Side-chain replacements in a minibinder against a Streptomyces cupin domain protein

The target was a cupin domain-containing protein from Streptomyces.

Target sequence: MDVFRPFERRSDGPQVDFIDLAVVPPGSEIGRHRHGDDEEWYVVLEGSATMLLDGEEFPVSAGDIIINRPFGEHGLRNDSDRDVRLFVFQASR

Starting binder sequence: FEFRIDEEELRKFGRIAEELVFEVFELLRRIKDEPLSVDEVLEEIARVLIEFGRRKGVEFNFIVRR

Here is the predicted structure of the unmutated complex.
Amino acid sequence: MDVFRPFERRSDGPQVDFIDLAVVPPGSEIGRHRHGDDEEWYVVLEGSATMLLDGEEFPVSAGDIIINRPFGEHGLRNDSDRDVRLFVFQASR
Amino acid sequence: FEFRIDEEELRKFGRIAEELVFEVFELLRRIKDEPLSVDEVLEEIARVLIEFGRRKGVEFNFIVRR
């Protein structure tokens, strides 16, 4: 999995913690982890995957924007045969 | 604030990703000195995403679970 962070908030600026780009190859995943008081958006730019969100699993594909609300647990699994390309960002209170 | 973009690395993620990063960066520069709440910043980003999708012929679907 390739990850690049073109933006990360420092001590000032707009309330966006970071912006990440990710390429998730077949059989790879973004591991589940629990969040604090933040909201993380996954923008699926290409491909199809399984989203894991708060104990549910559901399919997502290019054009979907998944809003992961605060204090949840989420991850993404690419169980397809194509790369999944994501634009990810997070904002914290 | 300032941020640096490694354009060579960025290009490895594809043209759509590259263009979206620049669109969102442009927004962040416009609002950097405004006293926006987190919700207001997220609304501005949503507007950028919707307009970007319109230009690319993509209708983004917002998915929220509780």

All structures were computed, and changes in binding reflect how a predictive model rated each interface, not measurements.

The first mutant combined I16→L and K32→A in the binder's second helix, where I16 had grazed target L45 and K32 had grazed target G13 and P14. Against the starting design, it won on predicted affinity. Both new side chains remained peripheral, so their own contacts did not explain the gain. Elsewhere, binder E2 formed a backbone hydrogen bond with target E8 and a salt bridge with target R10, and binder R4 reached target F4. This mutant became the running best, the parent of each new mutant until displaced.

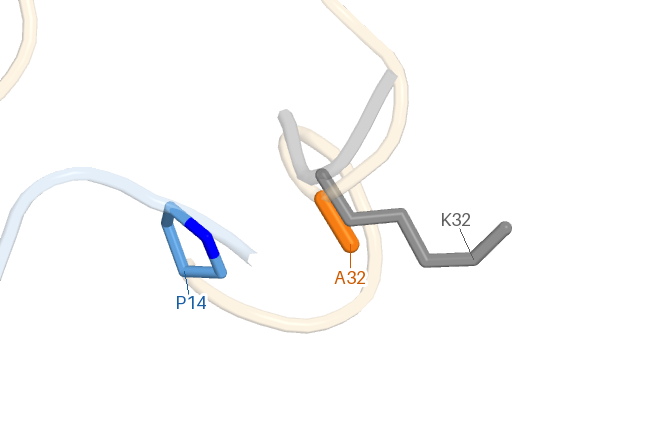
K32→A near target P14, with the old side chain in gray, the new one in orange and target residues in blue. Here and below, any dashes link polar atoms that lie close in one sampled model; a bond that most other predictions lack is treated as absent in the text.

F1→L and F25→H replaced two aromatic residues. The N-terminal F1 had covered target F7, G13 and P14 and made a backbone hydrogen bond to D12, while F25, in the second helix, had touched target P6, F7 and I19. Next to the running best, the mutant was predicted to bind about equally well. L1 retained only target F7, and H25 made no stable contact. Neither phenylalanine appeared essential, perhaps because binder F3 and L28 gained compensating contacts. The pair was not kept.

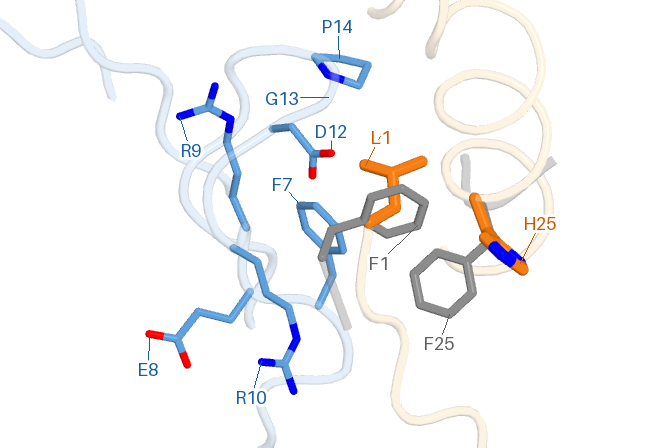
F1→L and F25→H, shown with target F7 to R10 and D12 to P14.

F13→Y, G14→Y and V38→N were introduced together. F13, in the first helix, had lain against target D2, V3, F4, L21, A22 and V23, with a backbone hydrogen bond to R85. The adjacent loop residue G14 had skimmed target R85, and V38, in the third helix, had touched target Q15 and R93. Following these replacements, predicted binding was sharply reduced, and they were discarded. Y13 had no stable contact, Y14 lay against target R85, and N38 hydrogen-bonded to the backbone of target A91. Losing the flexible glycine may have displaced the first helix, although no replacement was tested alone.

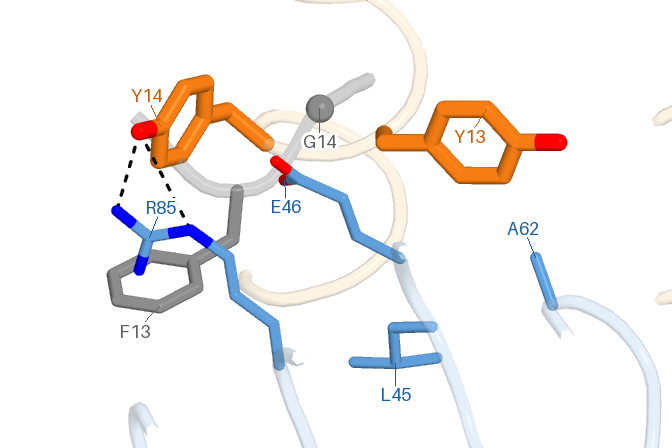
F13→Y and G14→Y near target L45, E46, A62 and R85, with the old binder overlaid on the new pose.

V21→Q and I63→E put polar groups at two hydrophobic positions. V21, in the second helix, had contacted target P6, L21 and F87. I63, in the binder's strand, had touched target F58, D64 and I66 and paired through its backbone with I65 and I67. The combination seemed strongly unfavorable to modelled binding and was dropped. Q21 kept only target L21, while E63 sat near target D64 and lost the backbone bond to I67. Charge repulsion and poorer hydrophobic packing were both plausible causes.

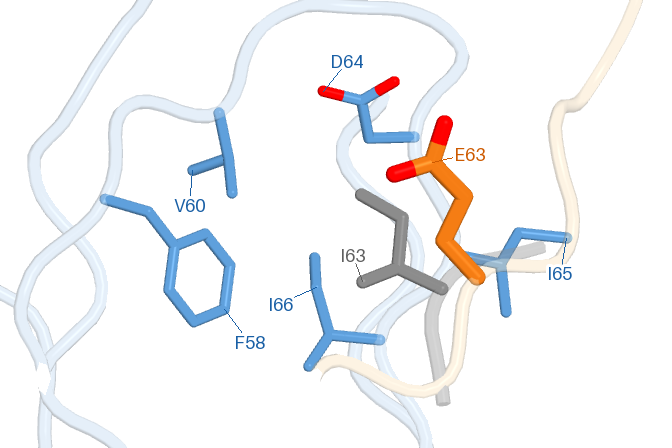
I63→E beside target F58, V60, D64, I65 and I66.

The next mutant carried E2→P, L16→E and L42→N. In the N-terminal loop, E2 had bonded to target E8 and R10; L16 had grazed target L45; and L42, in the third helix, had rested on target W41 and F89. Against the running best, it lost heavily on predicted affinity and was set aside. P2, lacking a backbone NH, lost the bond to target E8, and E16 made no stable contact. N42 hydrogen-bonded to target E39 but left F89, possibly a poor exchange on an aromatic surface.

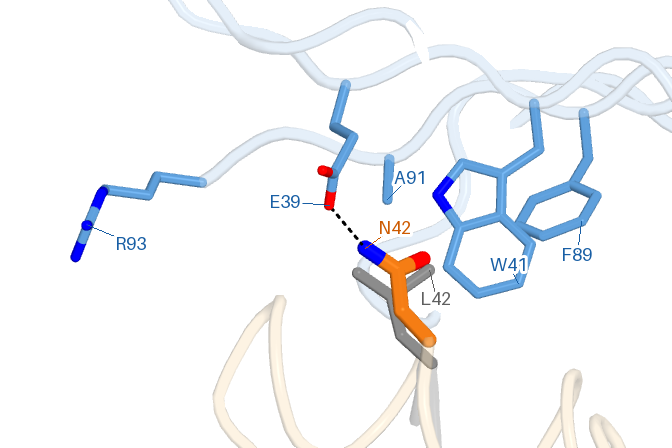
L42→N among target E39, W41, F89, A91 and R93.

L20→R and L42→I altered the second and third helices, where L20 had touched target F87 and L42 had touched target W41 and F89. This mutant was expected to bind far worse than the running best and was not retained. Its placement was too uncertain to assign contacts. A charge facing target F87, or a β-branched side chain in the third helix, could have disturbed the fit.

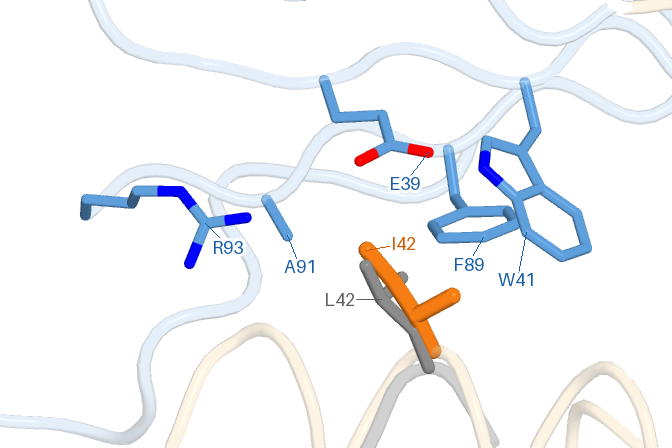
L42→I with target E39, W41, F89, A91 and R93.

E9→L was paired with L20→W. E9, in the first helix, had contacted target F4, and L20 target F87. Computed binding fell steeply, and the pair was discarded. L9 still touched target F4, and W20 reached target L45 as well as F87, but binder E2, R4 and F13 all lost interactions. The bulky indole may have shifted the binder's N-terminal portion, though L9 could also have contributed.

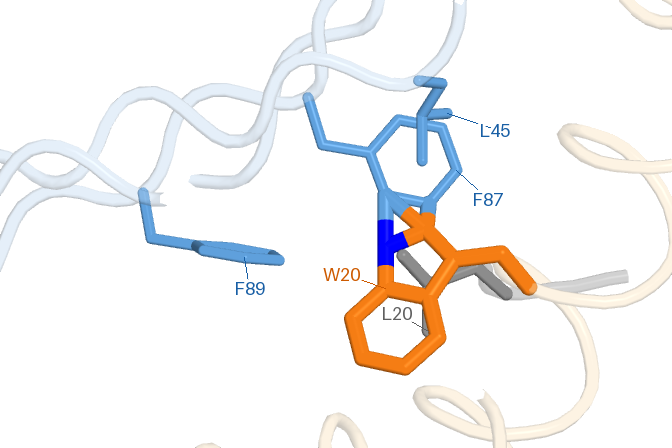
L20→W near target L45, F87 and F89.

F13→I, V38→L and F60→W changed three hydrophobic side chains. F13 had covered the patch around target F4 and L21, V38 had touched target Q15 and R93, and F60, in the loop before the strand, had met target V43, L45, G63 and I65. The set appeared unfavorable to predicted binding and was not kept. L38 gained target A91 and S92, W60 lost target L45, and I13 lost target D2, V3 and A22. Isoleucine probably filled its broad site less well than an aromatic ring.

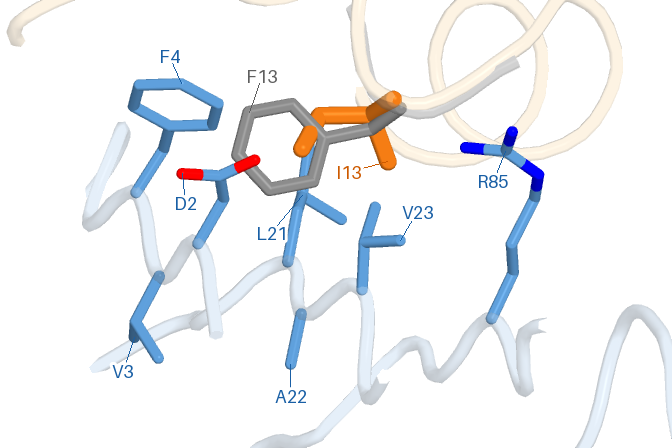
F13→I against target D2, V3, F4, L21, A22, V23 and R85.

E9→K and F13→E both fell in the first helix, where E9 had touched target F4 and F13 had spanned the surrounding patch. The mutant lost to the running best on modelled affinity and was dropped. K9 still reached target F4, but E13 retained only target L21. A short, charged side chain was probably a poor match for this largely nonpolar surface.

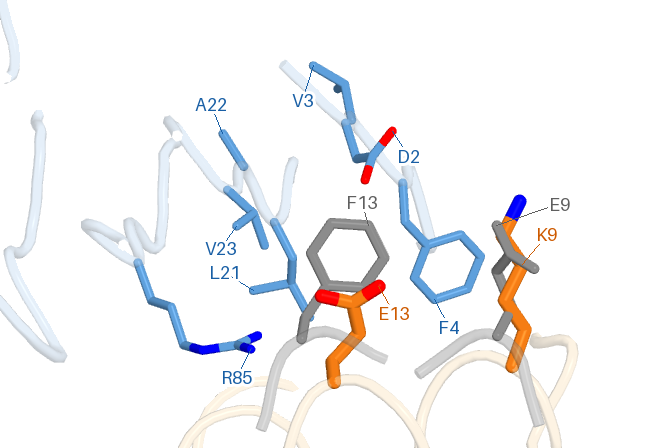
F13→E and E9→K with target D2, V3, F4, L21, A22, V23 and R85.

E2→K and F60→S replaced the salt-bridge partner of target R10 and the ring that had contacted target V43, L45, G63 and I65. The mutant was predicted to bind about as well as the running best, which stayed in place. K2 kept the backbone bond to target E8 despite facing a like charge at R10, and S60 only brushed target G63 and I65. Neither the salt bridge nor the ring seemed necessary.

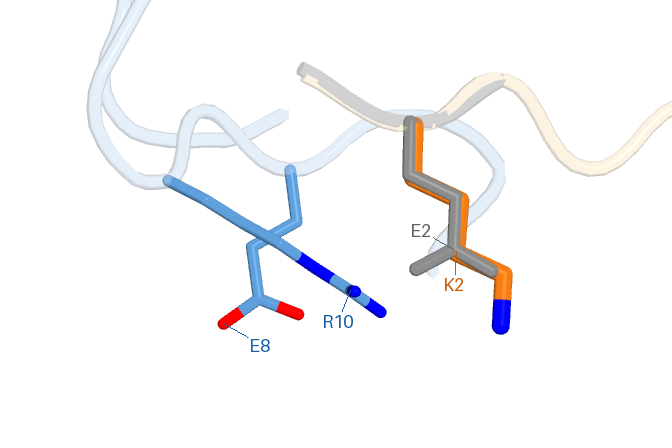
E2→K beside target E8 and R10.

F1→N, L20→F and L28→P were combined next. F1 had covered target F7, G13 and P14, L20 had touched target F87, and L28, in the second helix, had touched target F7 and P14. Predicted binding was greatly reduced, and the mutant was abandoned. N1 made only glancing contacts, F20 stayed on target F87, and P28 lost target P14. Binder V21 also left target P6 and F87, consistent with a helix distorted by proline or displaced by the larger residue at position 20.

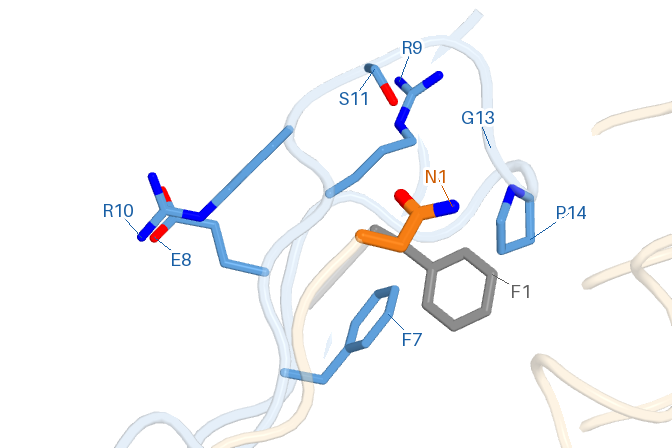
F1→N alongside target F7 to S11, G13 and P14.

Another mutant contained L28→V, F60→E and R65→H. L28 had met target F7 and P14, and F60 the patch around target V43 and I65. R65, in the C-terminal loop, had touched target L53 and F58 and formed a salt bridge with E56. Together they seemed unfavorable to computed binding and were not adopted. V28 lost target F7, and E60 kept only target I65. H65 gained backbone bonds to target I67 and R69 but lost F58 and E56. The combined loss of side-chain contacts likely outweighed those bonds.

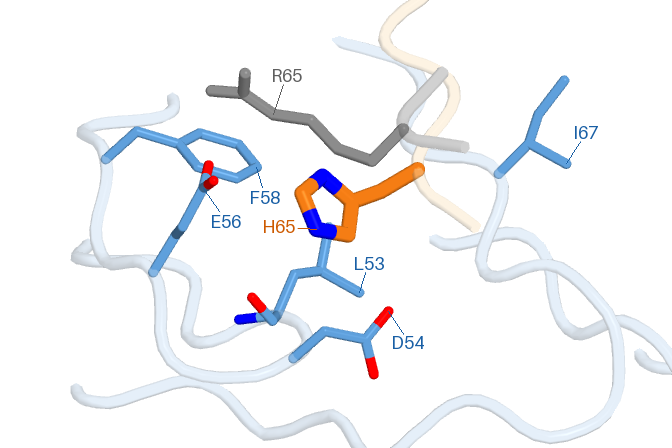
R65→H near target L53, D54, E56, F58 and I67.

E2→L and F25→Y revisited the residues that had engaged target E8 and R10, and target P6, F7 and I19, respectively. The mutant roughly tied with the running best on predicted affinity and did not replace it. L2 preserved the backbone bond to target E8 and lay against R10, while Y25, like histidine before it, had no stable contact. Both positions appeared tolerant.

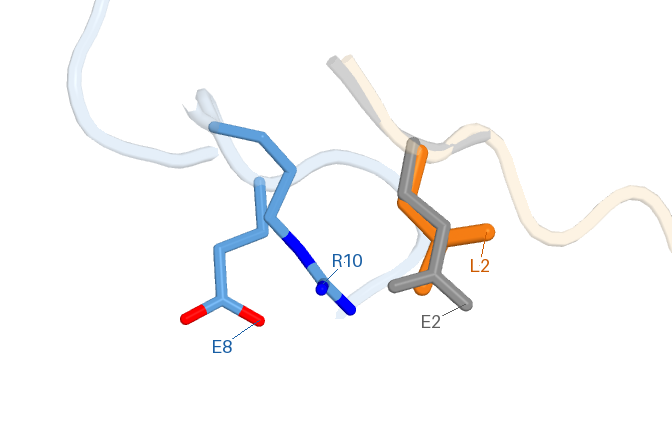
E2→L with target E8 and R10.

R4→E accompanied L16→F. R4, in the N-terminal loop, had touched target F4 and P6 and made a backbone bond with P6, while L16 had grazed target L45. The modelled binder held the target about as well as the running best and was not carried forward. E4 made no stable contact and binder E2 lost its bonds, but F16 settled against target L45. Either these changes offset each other or all were minor.

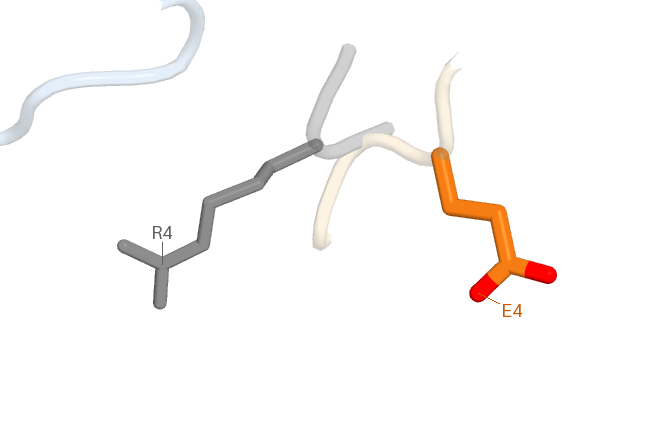
R4→E, with the old binder overlaid on the new pose and no target residue near enough to draw.

D6→P and E59→R replaced loop residues that had only skimmed target F4 and G63, respectively. Predicted binding was reduced, and the pair was discarded. Binder P6 lay against target F4, and R59 remained peripheral. Binder E2 lost its backbone bond and R4 lost its packing, suggesting that proline had reshaped the N-terminal loop, although similar losses had been tolerated in the preceding mutant.

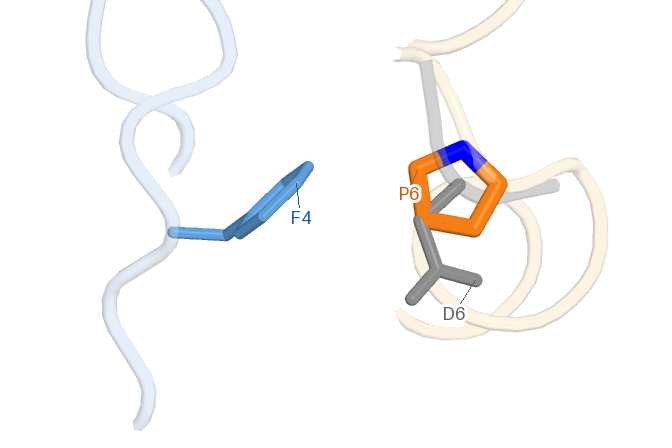
Binder D6→P next to target F4.

V58→Y and I63→M lay in and just before the strand. The loop residue V58 had brushed target G63, and I63 had touched target F58, D64 and I66. The combination appeared unfavorable to modelled binding and was not kept. Y58 rested on target G63, M63 preserved the isoleucine's contacts and backbone bonds, and binder F60 lost target L45. These contacts scarcely explained the decline, though β-branched isoleucine generally suits a strand better than methionine.

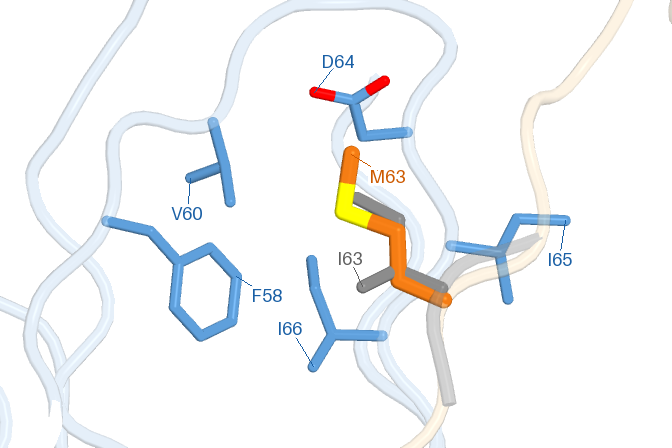
I63→M beside target F58, V60, D64, I65 and I66.

F13→Y, F25→L and R66→Q were made together. F13 had covered the patch around target F4 and L21, F25 had touched target P6, F7 and I19, and the C-terminal R66 had no stable contact. The mutant won on predicted affinity and became the running best. Y13 kept its predecessor's contacts except target V3, L25 met target F7 and I19, and Q66 stayed free. Binder L28 gained target V16 and A32 settled on target P14, so the second helix may have seated more closely, but no single replacement could be credited. The earlier loss with Y13 thus probably arose from its accompanying replacements.

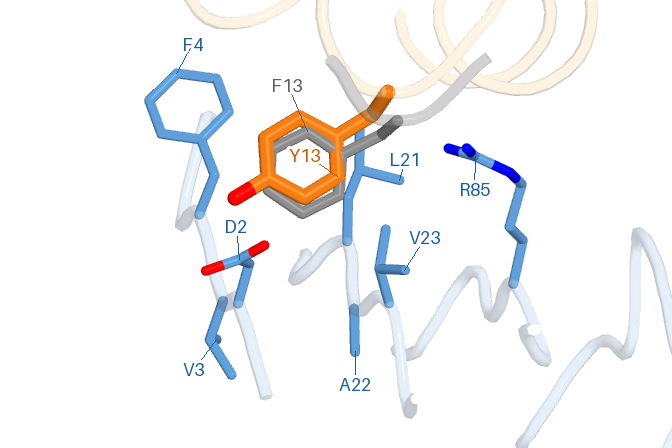
F13→Y against target D2, V3, F4, L21, A22, V23 and R85.

This last mutant was the best overall, carrying F13→Y, I16→L, F25→L, K32→A and R66→Q. It was predicted to bind better than the starting design, with a confidently modelled interface.

Final binder sequence: FEFRIDEEELRKYGRLAEELVFEVLELLRRIADEPLSVDEVLEEIARVLIEFGRRKGVEFNFIVRQ

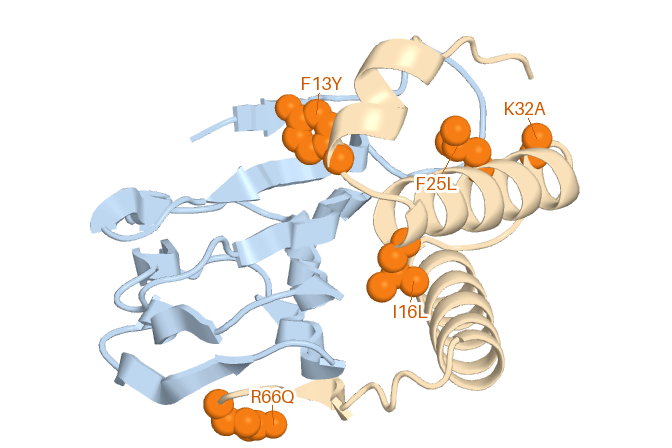
The final complex, with the target in pale blue, the binder in pale orange and side chains differing from the start as orange spheres.

Overall, the predictions favored a broad hydrophobic interface joined to a paired strand, although every mutant combined replacements and individual preferences remained inferences. Binder position 13 suited phenylalanine or tyrosine over target F4, L21 and V23. The second helix suited aliphatic side chains: L20 and V21 at target F87, and L25 and L28 around target F7. In the third helix, L42 was preferred against target W41 and F89. Binder residues 61 to 63 paired with the target backbone from G63 to I67, with isoleucine favored at 63. Binder F62 and L49, on target W41 and I65, and the salt bridge from binder D39 to target R93 were present in both the starting and final designs but were never varied.

Binder positions 1, 2, 4, 25 and 60 tolerated some substantial changes. The predictions disfavored mutants with charged or aromatic residues at 20, polar residues at 21 or 42, isoleucine or glutamate at 13, tyrosine in place of G14, an acid facing target D64, or proline in the N-terminal loop or second helix.